Reading a nanobody interface through single changes

The starting design is a 123-residue nanobody that rests on its target through CDR2, CDR3 and part of the framework. The target is an inorganic pyrophosphatase domain-containing protein from Lactobacillus helveticus. All structures here are computed models, and every effect on binding is a prediction rather than a measurement.

Target sequence: MLEDNVRFWQLLDHLINDSKIVIDRSKGSRHPRFHEIVYPLDYGYLNRTTSSDDEAIDVFIGSNAVKKLTAVIITVDIMKKDSEIKLLLGCSKEEKTALDFCNQTDNMQGILVSRKYK

Starting nanobody: DVQLVESGGGLVQPGGSLRLSCAASGFTFSDYAMGWFRQAPGKEREFIGAIAGETGREFYAISEKGRFTISRDNSKNTLYLQMNSLRPEDTAVYYCAKYEEGASFSSGELVYWGQGTLVTVSS

This is the structural model for those sequences.
């Protein structure tokens, strides 16, 4: 029997609900290192999702009034030599926008994984 | 018509606390995200935090680092900002904000503003 994806999404909901969300890049602001890159959405992280030196989980905050988690983007970045999960909160109208942002350079590529609600 | 009326501002000593209130009317309060901004003299308006309507999920500017807490009481159509450990640089006019559909929380666009309440932190 395949693993139950419902528990995966429920655990993400738990992390989101237990975290303060910090917005550290405003929609329309420029990336600090790559000035040609402009954030198309409010962007930030789940505070206190790591207790070690690891980076916090990143989030895109979209325009929906309800800020539910309906998707994630899983990225591979060959310059950083890492893979990250990025949460999409309230982004039903901005999934392509967020994905295109992740795919702006040759060094990073993301795939969108949509959550299925019953 | 949307009305947002802030209150609770005043003079407070450094290290003190204040609780700001925003009475909201003219819309279904629980359906909309609400936020707080402030503007110090000679400075641009600065995002402090937002709170989602349905989930009550809280969003904060990185600059606040845990001193401020946003909350709402949907039964009273009231938004709150609890400010602790106040410092002279917190002196500003504090604005309640109602977000329209499609607004980003951190920008001042697509927002209805209140009249503001003055907070002065001085020894």
């Amino acid at each position: 029997m395949l693993e139950d994806n419902v528990r995966f999404w429920q655990l993400l909901d738990h992390l989101i609900n237990d975290s303060k969300i910090v917005i550290d890049r405003s929609k329309g602001s420029r990336h600090p290192r790559f000035h040609e890159i402009v954030y198309p959405l409010d962007y930030g992280y789940l505070n206190r999702t790591t207790s070690s030196d690891d980076e916090a989980i990143d989030v895109f905050i979209g325009s929906n009034a309800v800020k539910k988690l309906t998707a994630v983007i899983i990225t591979v970045d060959i310059m950083k030599k890492d893979s990250e999960i990025k949460l999409l909160l309230g982004c039903s109208k901005e999934e392509k926008t967020a994905l295109d942002f992740c795919n702006q350079t040759d060094n990073m590529q993301g795939i969108l994984v949509s959550r299925k609600y019953k | 018509d949307v009305q947002l009326v802030e209150s609770g501002g005043g003079l407070v000593q450094p290290g003190g606390s204040l609780r700001l209130s925003c009475a909201a009317s003219g819309f279904t309060f629980s359906d909309y995200a609400m936020g707080w901004f402030r503007q110090a003299p000679g400075k641009e308006r600065e995002f402090i935090g937002a709170i989602a309507g349905e989930t009550g999920r809280e969003f904060y500017a990185i600059s606040e680092k845990g001193r401020f807490t946003i909350s709402r009481d949907n039964s009273k159509n009231t938004l709150y900002l609890q400010m602790n450990s106040l410092r002279p640089e917190d002196t500003a006019v504090y604005y309640c904000a109602k977000y329209e559909e499609g607004a980003s929380f951190s920008s001042g666009e697509l927002v209805y503003w209140g009249q503001g309440t003055l907070v002065t932190v001085s020894s």

Numbering runs sequentially along each chain, not by an antibody scheme. Binder Y60 pairs its backbone with target strand residues I21 and I23, while binder F47 and I62 lean on the same strand. Binder F59 and F105 cover a largely hydrophobic patch around target I23, I61 and K67, flanked by polar contacts from binder R57 and S106. This design is the first running best.

Q: What does E58→Y do in CDR2?

A: The mutant is predicted to bind far worse. The glutamate only grazes target I21, yet with tyrosine the nanobody has no reliable placement. So faint a contact does not explain the loss.

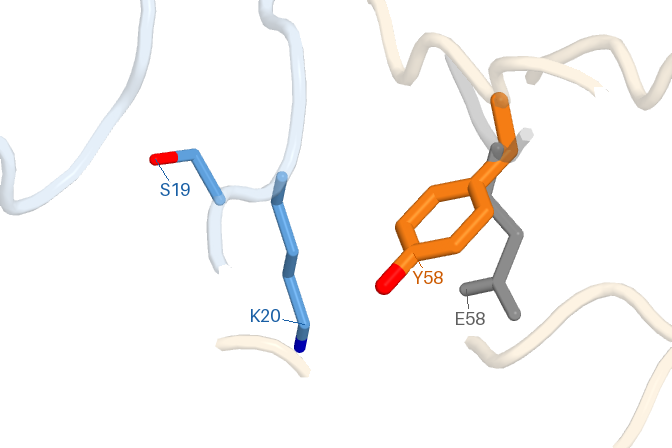
E58→Y, overlaid on the earlier pose near target S19 and K20, with the old side chain gray, the new one orange and target residues blue. These views use one predicted model apiece and draw its polar contacts as dashes; only those that persist from model to model count as bonds in the text.

Q: How does S106→P fare in CDR3?

A: It is predicted to be severely damaging. Serine hydrogen-bonds to target S26 and D42, and its backbone also bonds to D42. Proline has neither a hydroxyl nor a backbone NH, which probably explains why the mutant finds no dependable position.

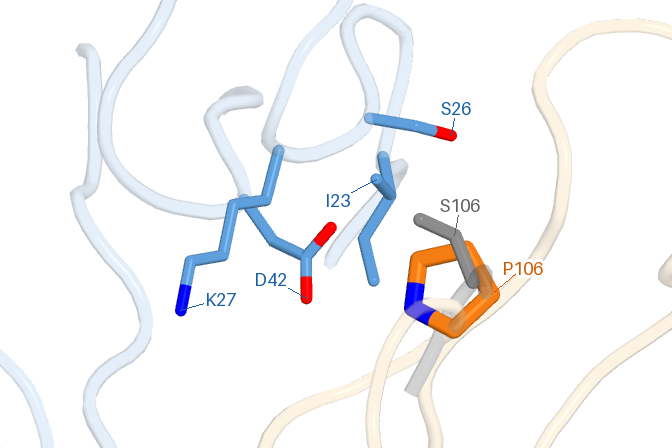
S106→P beside target I23, S26, K27 and D42.

Q: What about its neighbor, with F105→R?

A: Binding is predicted to be greatly impaired. The phenylalanine lies against target I23, I61 and K67, with its backbone bonded to target D42. The arginine mutant cannot be placed with confidence, plausibly because a positive charge suits neither the isoleucines nor the lysine.

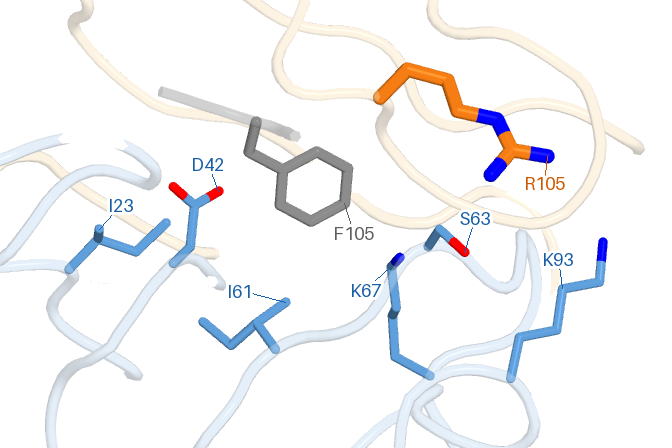
F105→R, overlaid on the earlier pose among target I23, D42, I61 and K67.

Q: Back in CDR2, what follows from F59→L?

A: This mutant underperforms badly in silico. The ring spans target I21, I23, I61 and K67, whereas leucine leaves the binding mode uncertain. Hydrophobicity alone seems insufficient without phenylalanine's reach and flat face.

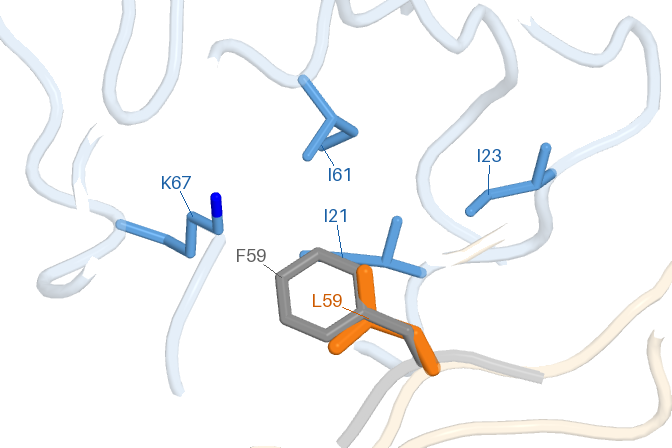
F59→L among target I21, I23, I61 and K67.

Q: What is the effect of F105→K in CDR3?

A: It is predicted to destabilize the complex strongly. The ring's packing against target I23 and I61 gives way to no clear arrangement. Like arginine, lysine presumably brings an unwelcome charge to a nonpolar spot.

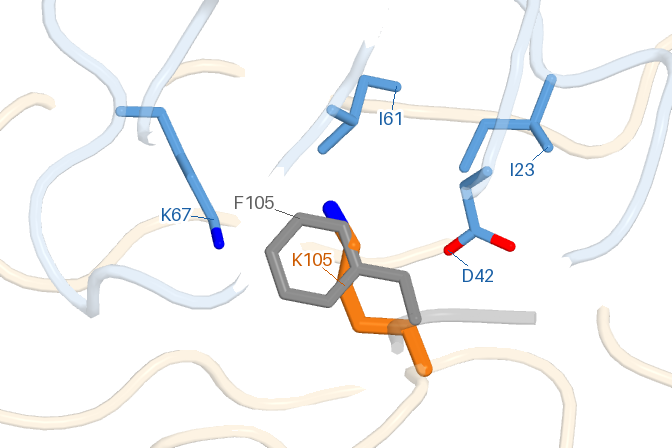
F105→K, overlaid on the earlier pose near target I23, D42, I61 and K67.

Q: How does the same loop respond to A103→Y?

A: The mutant is predicted to bind much worse. Alanine has no steady contact, while tyrosine hydrogen-bonds to the backbone of target A65 and rests on target K67. Binder S104 also gains a hydrogen bond to target D42. These gains do not account for the result, though the larger residue may strain the loop.

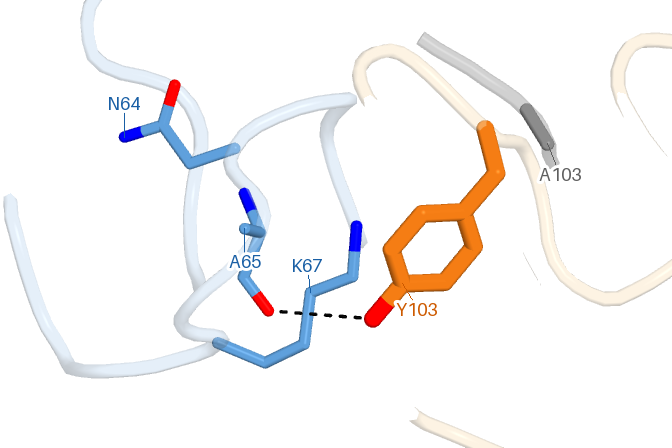
A103→Y near target N64, A65 and K67.

Q: What happens with F59→S in CDR2?

A: The change is predicted to be highly damaging. Small, polar serine probably cannot cover the three target isoleucines that the ring touches, and no convincing complex emerges.

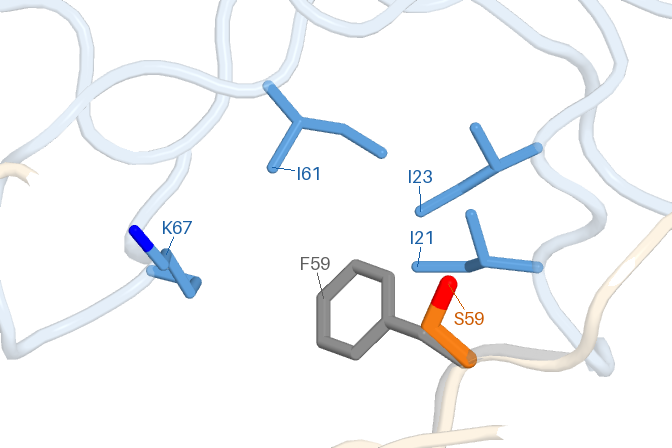
F59→S, overlaid on the earlier pose by target I21, I23, I61 and K67.

Q: And E101→Y in CDR3?

A: It underperforms in silico, though less severely than the preceding mutants. Glutamate brushes target K93, whereas tyrosine settles against target A65, and binder S104 again bonds to target D42. Losing an attraction between glutamate and lysine might outweigh the added packing.

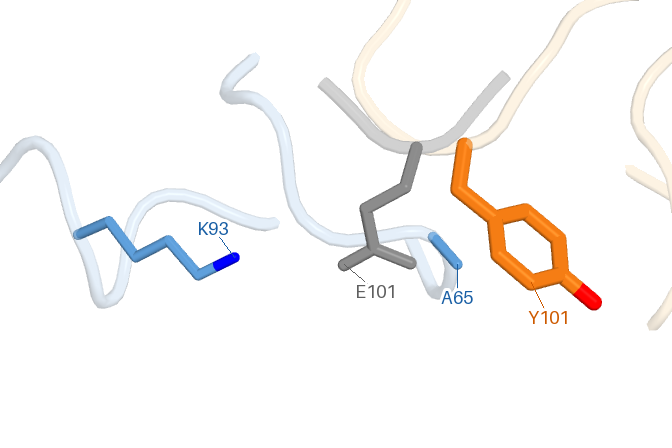
E101→Y with target A65 and K93.

Q: What does D31→K do in CDR1?

A: It is predicted to improve binding, and this mutant becomes the running best. Both aspartate and lysine merely skim target A65. Elsewhere, binder T55 gains a hydrogen bond to the backbone of target V66 and binder S104 gains one to target D42, while binder S106 loses its packing against target S26. The benefit may be indirect, through overall charge or loop position. The S104 bond is no explanation by itself, since it also appears in two mutants that underperform.

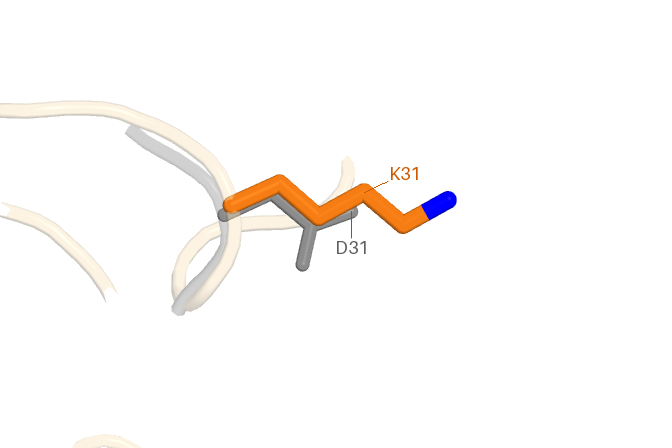
D31→K, with no target residue close enough to be drawn.

Q: With K31 carried forward, how does F59→H fare in CDR2?

A: Predicted binding is far worse. In the running best, phenylalanine reaches target L89 as well as its earlier partners, but histidine yields no trustworthy placement. Its ring is flat too, yet probably too small and polar for this patch.

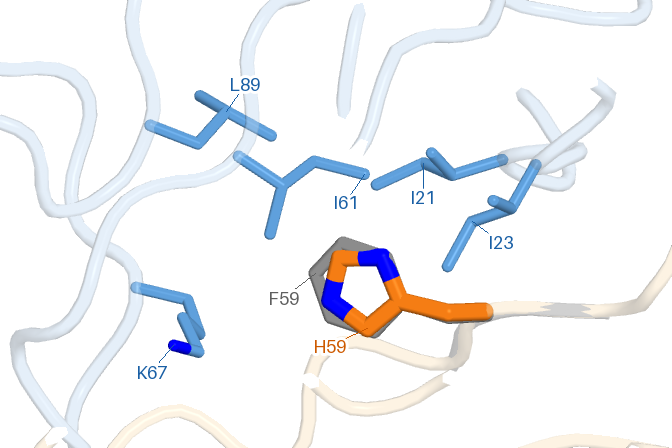
F59→H, overlaid on the earlier pose among target I21, I23, I61, K67 and L89.

Q: What comes of G102→P in CDR3?

A: It is predicted to impair binding sharply. Either residue makes only glancing contact with target S63, so the contacts offer no reason. The loop may need a backbone shape that glycine adopts easily.

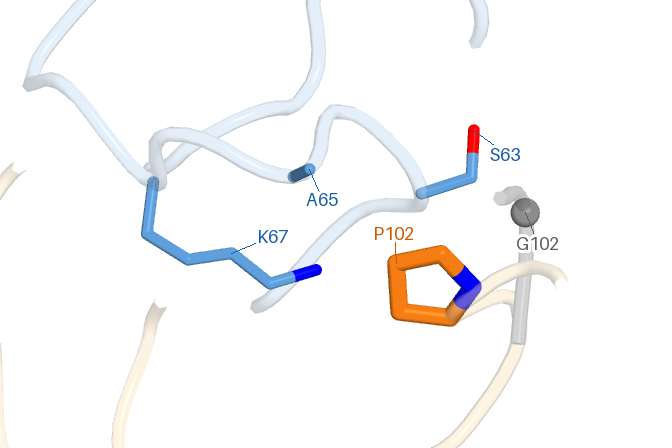
G102→P near target S63, A65 and K67.

Q: What about G102→Y at the same position?

A: This too is predicted to be very damaging. Where glycine hardly meets target S63, tyrosine presses against it and hydrogen-bonds to target K93. That two such different replacements both underperform suggests that glycine's flexibility or small size matters more than extra contacts.

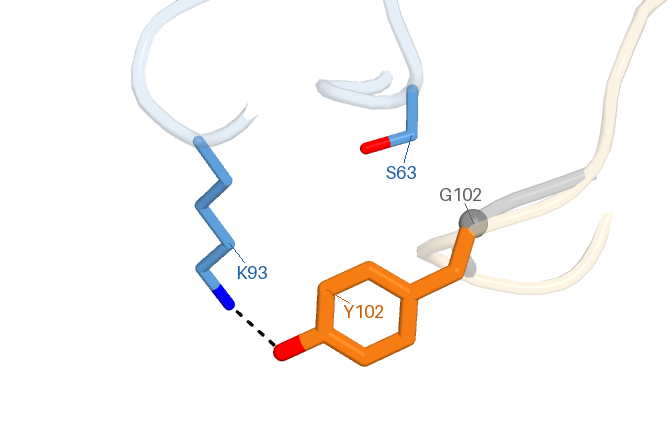
G102→Y with target S63 and K93.

Q: How does G53→W play out in CDR2?

A: It is predicted to be tolerated, with about the same binding, and is not kept. Glycine grazes target A65, while tryptophan lies against target V66. Meanwhile, binder T55 loses its packing and hydrogen bond with V66, and binder S104 loses its bond to target D42. The gain and losses may cancel.

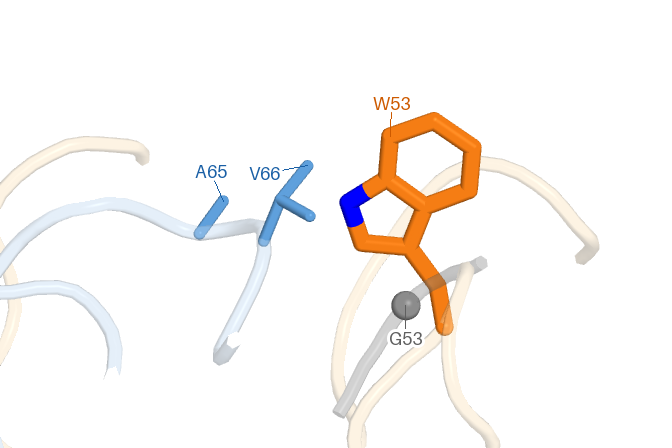
G53→W beside target A65 and V66.

Q: What does F105→K do in CDR3 now that the binder carries K31?

A: Once more it underperforms heavily in silico. Without the ring against target I23, I61 and K67, the model reaches no settled arrangement. The preference for phenylalanine holds in both backgrounds.

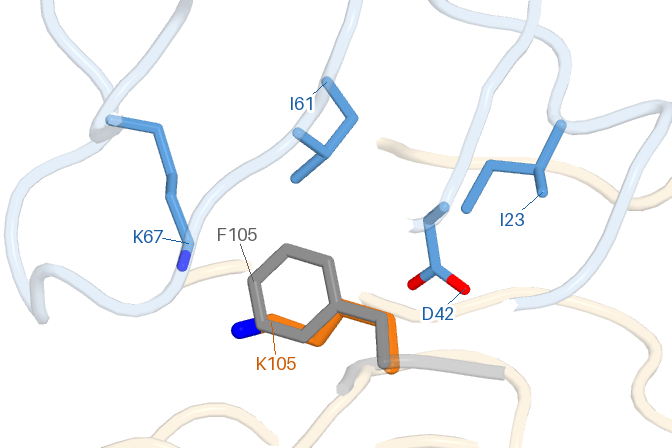
F105→K among target I23, D42, I61 and K67.

Q: What is the result of F59→N in CDR2?

A: The complex is predicted to be greatly destabilized. A short polar amide replaces the ring that contacts the target's isoleucines, K67 and L89, and the nanobody's position becomes uncertain. Lost hydrophobic coverage is again the likely cause.

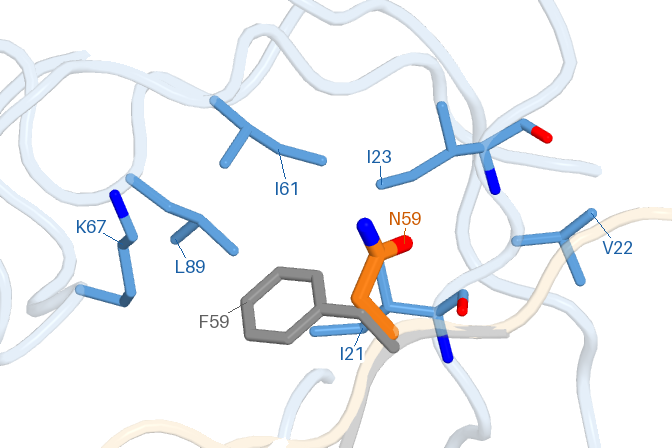
F59→N, overlaid on the earlier pose near target I21, I23, I61, K67 and L89.

Q: How does R57→L fare in the same loop?

A: It is predicted to be advantageous, and joins K31 in the running best. Before the change, arginine forms a salt bridge with target D13, bonds to the backbone of target K67 and leans on target I16. Leucine keeps only the I16 contact. Binder S106 regains its packing against target S26, while binder T55 lets go of target V66 and binder F59 of target L89. Contacts alone do not explain the improvement, but a compact nonpolar side chain may suit I16 without the cost of ordering and partly desolvating an arginine.

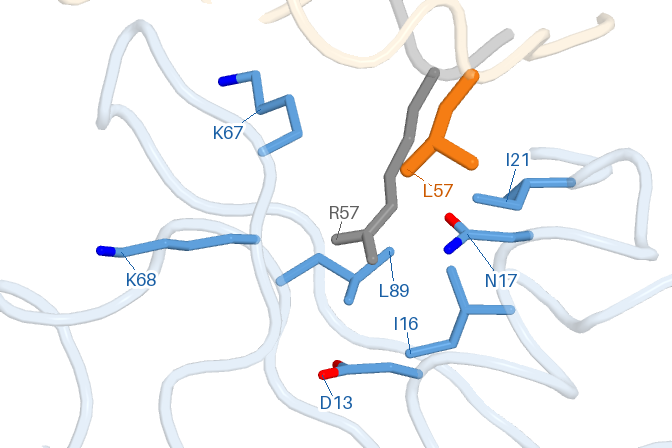
R57→L with target residues including D13, I16, N17 and K67.

Q: With K31 and L57 in place, what does F59→W do in CDR2?

A: The mutant is predicted to bind far worse. Phenylalanine fits against target I21, I23, I61 and K67, but tryptophan gives no reliable docking. Its double ring is probably too bulky for that space.

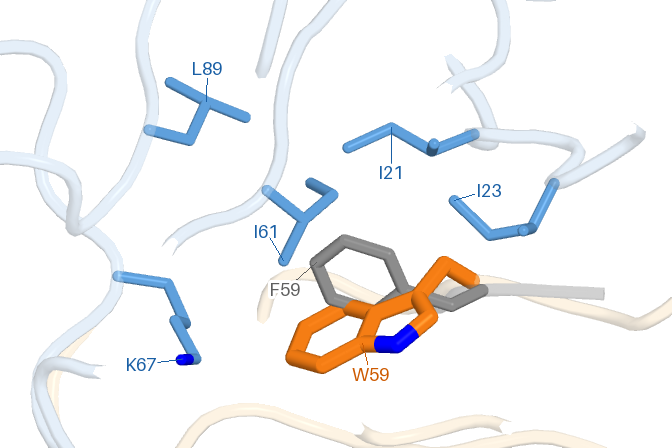
F59→W among target I21, I23, I61, K67 and L89.

The best design overall carries D31→K and R57→L. It far outperforms the start in silico, and its interface is modeled with confidence.

Final nanobody: DVQLVESGGGLVQPGGSLRLSCAASGFTFSKYAMGWFRQAPGKEREFIGAIAGETGLEFYAISEKGRFTISRDNSKNTLYLQMNSLRPEDTAVYYCAKYEEGASFSSGELVYWGQGTLVTVSS

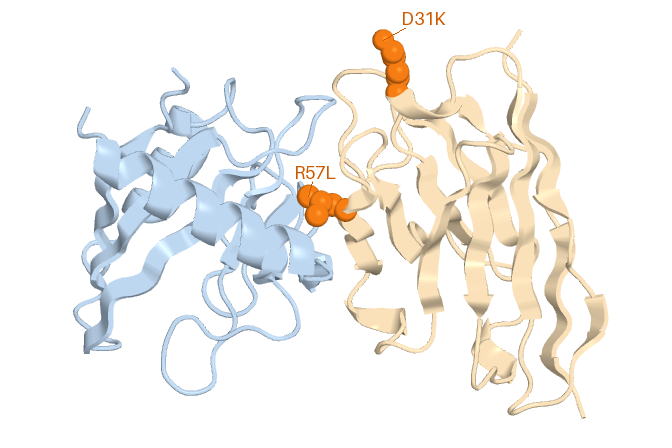
The whole final complex, with the target pale blue, the binder pale orange and the changed side chains K31 and L57 as orange spheres.

For this target, the predictions favor a binder that pairs its backbone with target I21 and I23, as binder E58, Y60 and I62 do in the final design, and covers the adjoining hydrophobic patch with phenylalanines at 59 and 105. Position 59 appears to need a close fit, since smaller, larger and more polar replacements all underperform badly. Position 105 disfavors positive charge, the only alternative tried there.

Around that core, the predictions favor binder serine at 106 for hydrogen bonds to target S26 and D42, leucine over arginine at 57 against target I16, and lysine over aspartate at the peripheral position 31. They favor keeping binder G102 and avoiding proline at 102 or 106 and tyrosine at 58, 101, 102 or 103, even where the larger side chain adds contacts.